The target is ribosome-binding factor A (RbfA) from a bacterium, a small protein that helps the small ribosomal subunit mature. The binder is a nanobody, numbered sequentially along the chain shown.

Target sequence: MARIRIGRLESELTKIITRTISAKLRDKNLAFITIRNLELSNDMSYAKIFYTFIGKMNKKNVQTALEKSSGVFKSEIAKAKFMRKIPNLIFQFDDISEKTRSLDDIFEKIHAEQDKNENT

Starting binder sequence: EVQLLESGGGLVQAGDSLRLSCAASGRTSGIYAMGWFRQAPGKEREFVAAINLILGITYYADSVKGRFTISRDNAKNTVYLQMNSLKPEDTAIYYCAAMESPYSPSSNVVLRFDYWGQGTQVTVSS

Predicted structure:
């Protein structure tokens, strides 16, 4: 029950954060940001937002731009009126693994999962 | 629901220029960013250039910076890649790609783009 409610809130928060970036923010440092995942704490006091970006953008500048935009994000969350307590927003750069280099690696993982299912 | 069609590829000599076009059709009003990728035989698909359609901000791979320019038309339906001072190492299939929103659960930059064209061949001879 609590986990299902958290998952719904995480989905709604993700939509608001994403739309705020595309519709409200005009900071060039955020032009190629990608929100990858959001994790809301069980007590809803904070939300950890994982992000990455295209290319060799300056991580420090992107992080600063996100933190400076926290008030805009919180305002948009408050306007949606689906949470009584607005969480603190923690932005964390997600150092994306580059070990998956080709579609062939992905297909091999799928085939391995299918083989396991056939044996059961 | 979005289709991308590249054109403008061909065979040119080193030092020449070429302009690629990518026409988007379908539900294009929701496209957040568009870009160009390229893939040489036996190589992984690599990022070339991107444009944020909301802000008009561009970003380029180091290998093409200063030589290539990405731009868009006023309707944001067509994106261009002007390629100047072409080199043999620019030889590749060039793919147009589009991203609907700044959200993706994928760790792979190629998979963050939702729509892809079929590609257009660019060959640069010595």
């Amino acid at each position: 029950m609590a986990r299902i409610r958290i998952g719904r809130l995480e989905s709604e928060l993700t939509k608001i954060i994403t739309r705020t970036i595309s519709a409200k923010l005009r900071d060039k440092n955020l032009a190629f940001i990608t929100i990858r995942n959001l994790e809301l704490s069980n007590d809803m006091s904070y939300a950890k937002i994982f992000y990455t970006f295209i290319g060799k953008m300056n991580k420090k500048n992107v992080q600063t731009a996100l933190e400076k935009s926290s008030g805009v994000f919180k305002s948009e969350i408050a306007k949606a009126k689906f949470m009584r307590k607005i969480p603190n927003l923690i932005f964390q750069f997600d150092d994306i693994s580059e070990k998956t280099r080709s579609l062939d690696d992905i297909f091999e993982k799928i085939h391995a999962e299918q083989d396991k299912n056939e044996n059961t | 629901e979005v289709q991308l069609l590249e054109s403008g590829g061909g065979l040119v000599q080193a030092g020449d220029s070429l302009r690629l076009s990518c026409a988007a059709s379908g539900r294009t009003s929701g496209i957040y960013a568009m870009g160009w990728f390229r893939q040489a035989p036996g190589k992984e698909r690599e990022f070339v250039a991107a444009i944020n359609l909301i802000l008009g901000i561009t970003y380029y791979a180091d290998s093409v910076k200063g030589r290539f320019t990405i731009s868009r038309d006023n309707a944001k339906n067509t994106v261009y890649l002007q390629m100047n001072s072409l080199k043999p190492e620019d030889t590749a299939i060039y793919y147009c790609a589009a991203m609907e929103s700044p959200y993706s659960p994928s760790s792979n930059v190629v998979l963050r783009f939702d729509y892809w064209g079929q590609g257009t061949q660019v060959t640069v001879s010595s």

The site is a mostly greasy patch with polar edges. It runs along a target helix (Thr14, Thr18, Ile21, Ser22), through a loop at Arg26 to Lys28 and Ala31, then along a strand (Thr34, Ile35) to Arg36. A loop at Ile54 to Lys56 flanks it. All three CDRs of the binder reach this surface. Structures and outcomes alike are computed: each round reports a predicted shift in binding, not one seen at the bench, and whether any design really binds is unknown.

## Round 1: Y32N and I54V

The swaps fall in CDR1 (Y32N) and CDR2 (I54V). In this variant, the binder's predicted hold on the target is weaker, so the starting design stays the reference. Tyr32 packs on target Ser22 and its side chain hydrogen-bonds to the backbone of Ala31; Asn32 keeps only a faint touch on Ser22. Val54 gains packing on Arg26. A likely reason for the loss is that asparagine is too small to replace the aromatic ring.

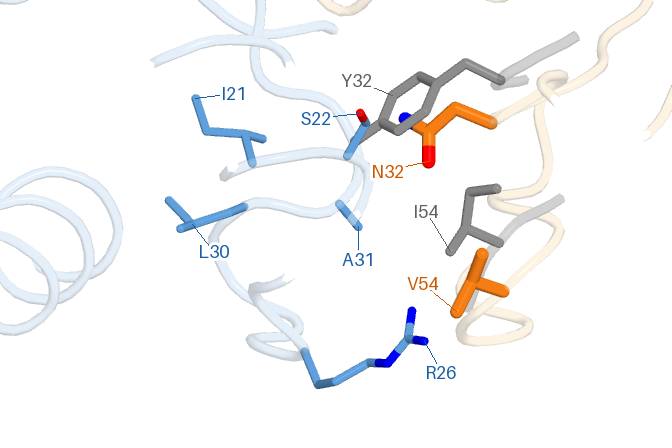
Y32N and I54V near target Ile21, Ser22, Arg26 and Ala31, with old side chains gray, new ones orange and target residues blue. Each close-up shows one of several predicted models, with close polar atoms joined by dashes; a bond that most other predictions lack is treated as absent in the text.

## Round 2: I51W and N52V

Both swaps sit in CDR2. In silico, I51W with N52V should lower affinity for the target by a large margin, and the reference stands. Ile51 only grazes target Phe32, but Asn52 packs on Ala31 and Phe32 and hydrogen-bonds through its side chain to Ala31's backbone. The variant's predicted pose is too uncertain to read new contacts. Valine cannot make that side-chain hydrogen bond, which may be part of the cost.

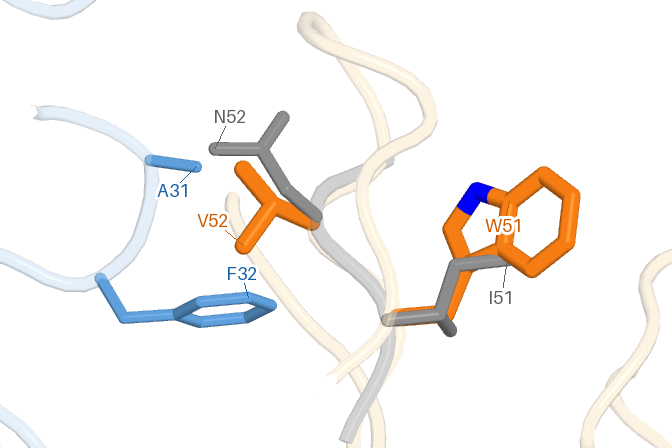
I51W and N52V laid onto the earlier design's pose, near target Ala31 and Phe32.

## Round 3: I57S and M99G

One swap is in CDR2 (I57S), the other in CDR3 (M99G). The binder bearing both is predicted to engage the target far less tightly than the reference, which is kept. Ile57 packs on target Lys28 and Ala31, while Met99 lies lightly against Ile54. No reliable pose emerges for the variant. Both swaps trim greasy bulk, a plausible reason for the drop, though their shares can't be separated.

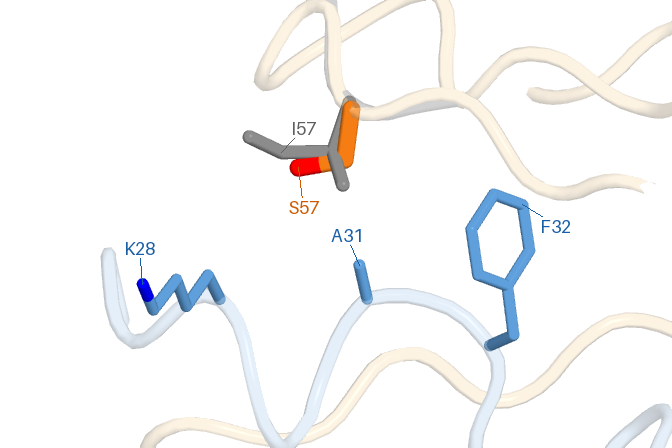
I57S laid onto the earlier design's pose, near target Lys28, Ala31 and Phe32.

## Round 4: Y32N and N108F

Y32N returns, now beside N108F in CDR3. Here the pair lowers predicted binding sharply, and the reference is unchanged. Asn32 has no steady contact, so Tyr32's packing and hydrogen bond are both gone. Phe108, replacing a residue with no steady contact of its own, packs on target Ile106. Binder Arg112 gains a hydrogen bond to Thr34, but Tyr103 loses its packing on Ile35. The new greasy contact apparently doesn't repay what is lost elsewhere.

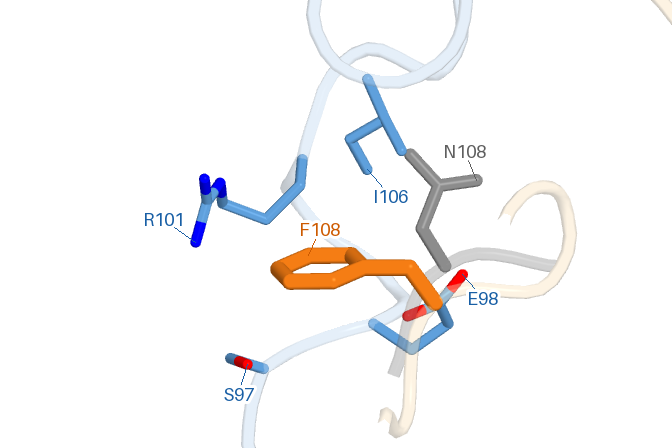
N108F near target Ser97, Glu98, Arg101 and Ile106, with the old binder laid onto the new pose.

## Round 5: N52W and R112K

These swaps are in CDR2 (N52W) and CDR3 (R112K). Of the two, the reference and this variant, the better predicted binder is the reference, by a wide margin. Asn52 holds Ala31 and Phe32 as before; Arg112 packs on target Thr34 and Thr52. The variant's pose can't be trusted, so its contacts stay unknown. Tryptophan is much larger than asparagine and may not fit in its place. Lysine keeps arginine's charge, but its own effect is not isolated.

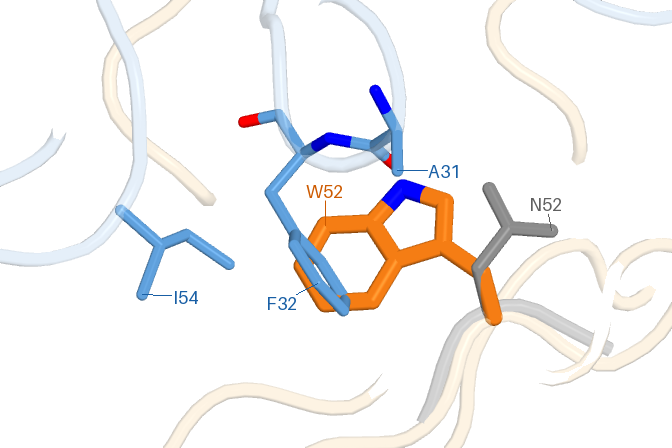
N52W laid onto the earlier design's pose, near target Ala31, Phe32 and Ile54.

## Round 6: L55F and I57V

Both swaps are in CDR2. In this variant, the binder's hold on the target is predicted to be much weaker, and the reference remains. Leu55 packs on target Arg26 and Ala31; Phe55 packs on Leu25 and Arg26 instead. Val57 keeps Ile57's packing on Lys28 and Ala31, and Tyr32 adds packing on Ala31. These contacts don't explain so large a drop.

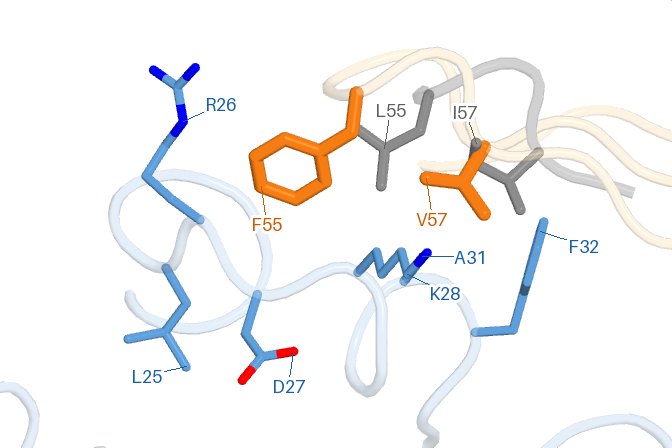
L55F and I57V near target Leu25, Arg26, Lys28 and Ala31.

## Round 7: N52V and S104Y

N52V returns with S104Y, a CDR3 swap. In silico, the pair should lower affinity for the target greatly, so nothing carries forward. Asn52 has its side-chain hydrogen bond to Ala31, and Ser104 pairs backbone to backbone with target Ile35. The new pose is not dependable. Valine again lacks the polar group for the first bond, while tyrosine brings far more bulk than serine; either could contribute.

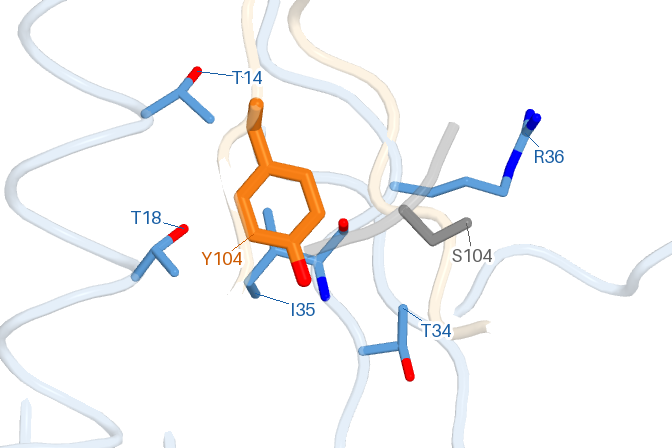
S104Y laid onto the earlier design's pose, near target Thr14, Thr18, Ile35 and Arg36.

## Round 8: P102V and Y103V

These neighbors lie in CDR3. The binder bearing both swaps is predicted to engage the target far less tightly than the reference, which holds its place. Pro102 packs on target Thr18, Ile21 and Ser22 and shares a backbone hydrogen bond with Ile35; Tyr103 packs on Thr14, Thr18 and Ile35. No clear pose is predicted for the variant. Valine is much smaller than tyrosine, so lost packing is a reasonable suspect.

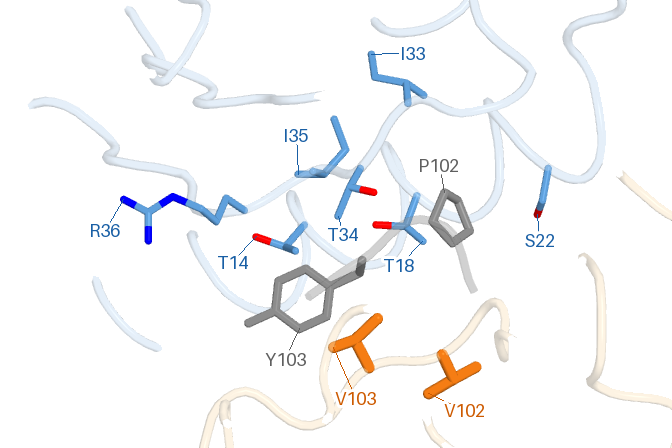
P102V and Y103V laid onto the earlier design's pose, near target Thr14, Thr18, Ser22 and Ile35.

## Round 9: Y32R and T58Y

The swaps are in CDR1 (Y32R) and CDR2 (T58Y). Here the pair lowers predicted binding, and the reference stays. Arg32 hydrogen-bonds to the backbone of target Ala31 and Ile33 but gives up Tyr32's packing on Ser22; Pro102 loses its Ser22 contact too. Residue 58 grazes Phe32 before and after. The added hydrogen bond seems not to make up for the missing aromatic packing.

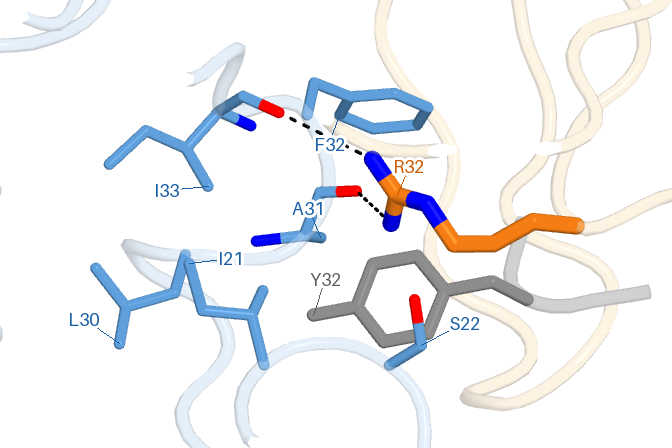
Y32R near target Ser22, Ala31, Phe32 and Ile33.

## Round 10: Y32F and R112F

The swaps are in CDR1 (Y32F) and CDR3 (R112F). Of the two, the reference and this variant, the better predicted binder is the variant, and it becomes the new reference. Phe32 drops the hydrogen bond to Ala31 but packs on target Ile21, Ser22 and Ala31. Phe112 keeps Arg112's packing on Thr34 and Thr52 and adds Ile54. Greasy rings probably suit these greasy neighbors, though the gain can't be divided between the swaps.

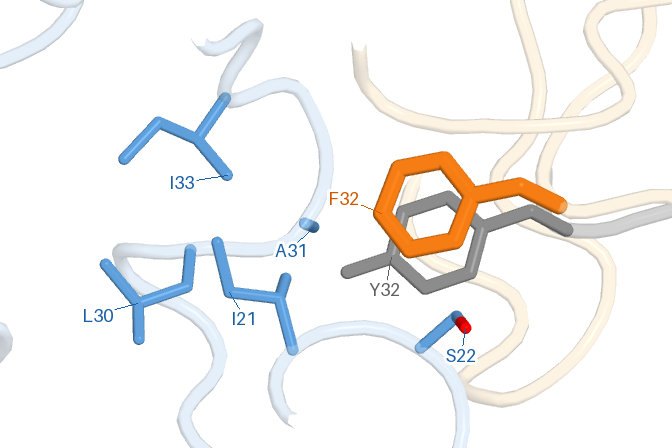
Y32F near target Ile21, Ser22, Ala31 and Ile33.

## Round 11: L55Q and P105W

The swaps are in CDR2 (L55Q) and CDR3 (P105W). In this variant, the binder's predicted hold on the target is much weaker, so the round 10 design remains the reference. Gln55 still packs on target Arg26, as Leu55 does. Trp105 only brushes Arg36, losing the hydrogen bond made by Pro105's backbone, and the whole pose shifts. Tryptophan's bulk may be hard to place here, but the swaps aren't separated.

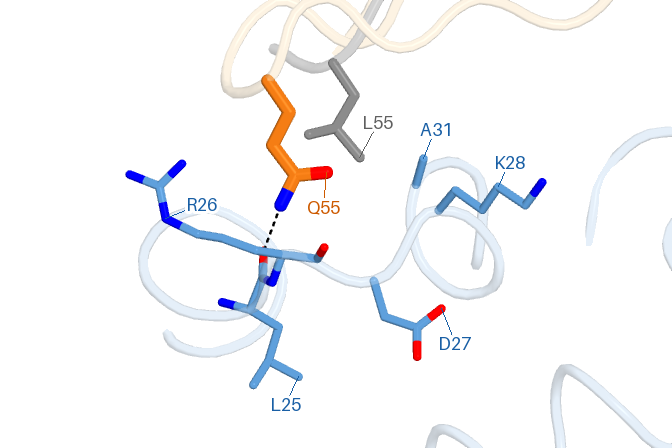
L55Q near target Leu25, Arg26, Lys28 and Ala31.

## Round 12: I54R and M99R

The swaps are in CDR2 (I54R) and CDR3 (M99R). In silico, the pair should raise affinity for the target, and it is carried forward as the reference. Ile54 packs on target Arg26; Arg54 hydrogen-bonds to the backbone of Ile21, Ser22 and Leu25 and packs on Ser22 and Ala23, despite sitting near the like charge of Arg26. Arg99 hydrogen-bonds to Thr34, where Met99 made only light contact. The pose shifts, and Pro105's backbone bond to Arg36 is lost. Arginine's long polar side chain likely helps by reaching these partners.

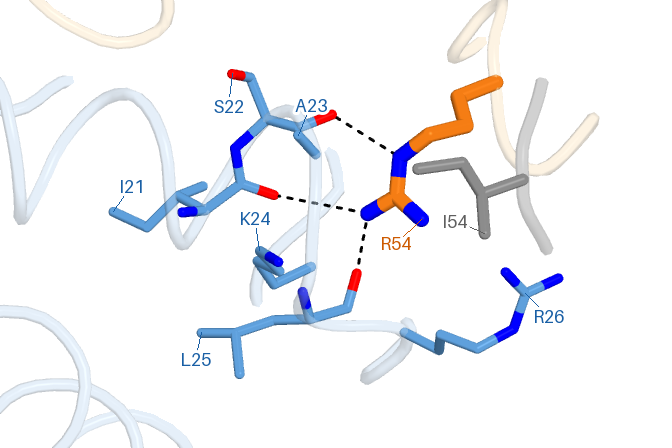
I54R near target Ile21, Ser22, Ala23, Leu25 and Arg26.

## Round 13: F32Y and I57E

The swaps are in CDR1 (F32Y) and CDR2 (I57E). The binder bearing both is predicted to engage the target less tightly than the reference, which stays. Tyr32 regains a hydrogen bond, to the backbone of Leu30 and Ala31, but packs only on Ser22. Glu57 keeps the packing on Lys28 and Ala31, and Ala33 loses Phe32. Reduced greasy packing at position 32 may matter, but a charged residue 57 could equally be to blame.

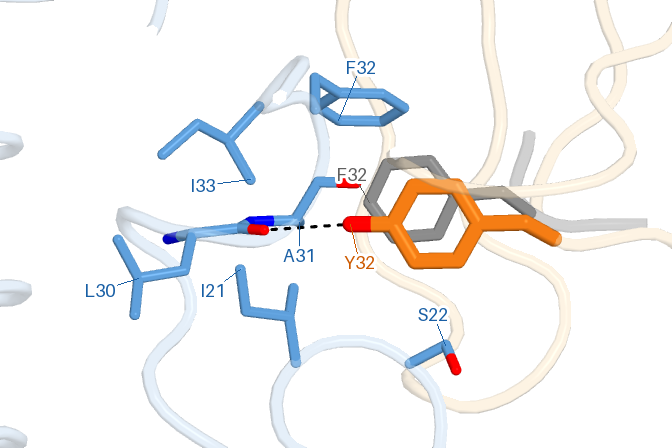
F32Y near target Ile21, Ser22, Leu30 and Ala31.

## Round 14: I51L and P105L

The swaps are in CDR2 (I51L) and CDR3 (P105L). Here the pair keeps predicted binding about steady, and the reference is not replaced. Leu51 grazes target Phe32 just as Ile51 does. Leu105 packs on Arg36 and Asn37, where Pro105 barely meets Arg36, and Tyr103 and Val109 also gain packing. Why these extra contacts bring no clear gain isn't evident from the contacts.

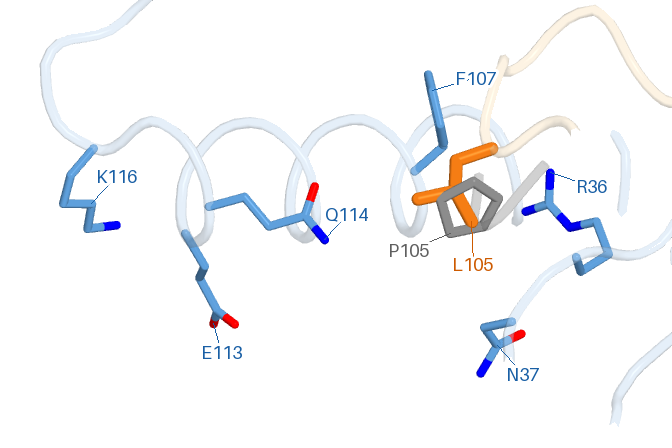
P105L near target Arg36, Asn37 and Phe107.

## Round 15: R54I and V110I

The swaps are in CDR2 (R54I) and CDR3 (V110I). Of the two, the reference and this variant, the better predicted binder is the reference. Ile54 gives up Arg54's hydrogen bonds to the backbone of target Ile21, Ser22 and Leu25, leaving a light touch on Ser22. Ile110 gains packing on Leu103 and Ile106. Isoleucine can't make side-chain hydrogen bonds, the likeliest cost, though V110I travels with it.

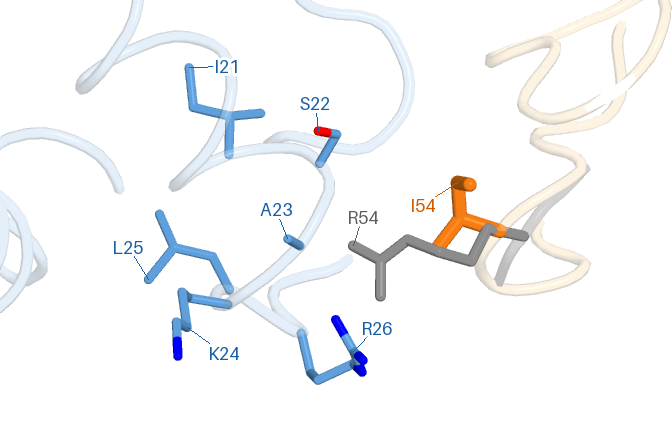
R54I near target Ile21, Ser22, Ala23, Leu25 and Arg26.

## Round 16: Y59M and F112I

The swaps are in CDR2 (Y59M) and CDR3 (F112I). In this variant, the binder's predicted hold on the target is about unchanged, and the reference stays. Met59 keeps Tyr59's packing on target Phe32, Ile54, Gly55 and Met57 but loses the hydrogen bond to Lys56's backbone. Ile112 makes only light contact, where Phe112 packs on Phe32 and Ile54. The pose shifts, and Pro105 and Val109 gain contacts that may offset these losses.

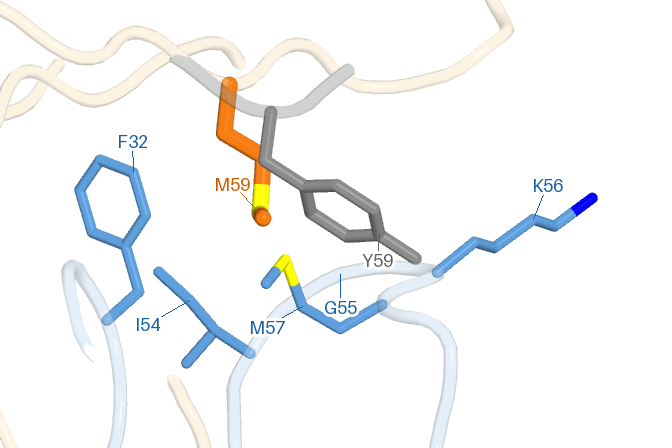
Y59M near target Phe32, Ile54, Lys56 and Met57.

## What this target wants from a binder

The best design overall is the round 12 variant, carrying Y32F, I54R, M99R and R112F, and predicted to bind far better than the start.

Final binder sequence: EVQLLESGGGLVQAGDSLRLSCAASGRTSGIFAMGWFRQAPGKEREFVAAINLRLGITYYADSVKGRFTISRDNAKNTVYLQMNSLKPEDTAIYYCAARESPYSPSSNVVLFFDYWGQGTQVTVSS

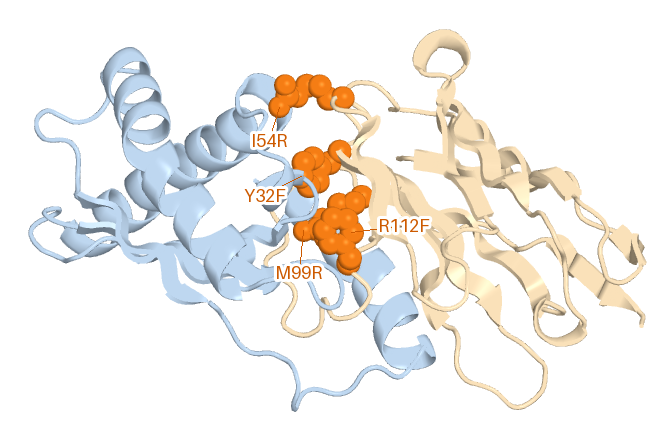
The whole final complex, target pale blue and binder pale orange, with the side chains that differ from the start as orange spheres.

The predictions favor a greasy aromatic at position 32, set against target Ile21, Ser22 and Ala31. Asparagine and arginine both fare worse there, and so does a return to tyrosine, though always with a partner swap. Asparagine at 52 looks worth keeping for its bond to Ala31's backbone: valine and tryptophan both come with large predicted losses. At 54, arginine appears to suit the exposed backbone around Ile21 to Leu25, and at 99 it reaches Thr34, but the two arrive together.

Positions 55 and 57 are best left as leucine and isoleucine, since every variant carrying a change there is predicted to be weaker, even where contacts persist. In CDR3, Pro102, Tyr103 and Ser104 line the helix and strand, and the variants that alter them fare badly. Position 105 seems to tolerate leucine, while tryptophan is a risk. Positions 59 and 112 look more forgiving: methionine and isoleucine together cost little. Asp62's salt bridge with Lys56 is untested, so the cautious course is to keep it.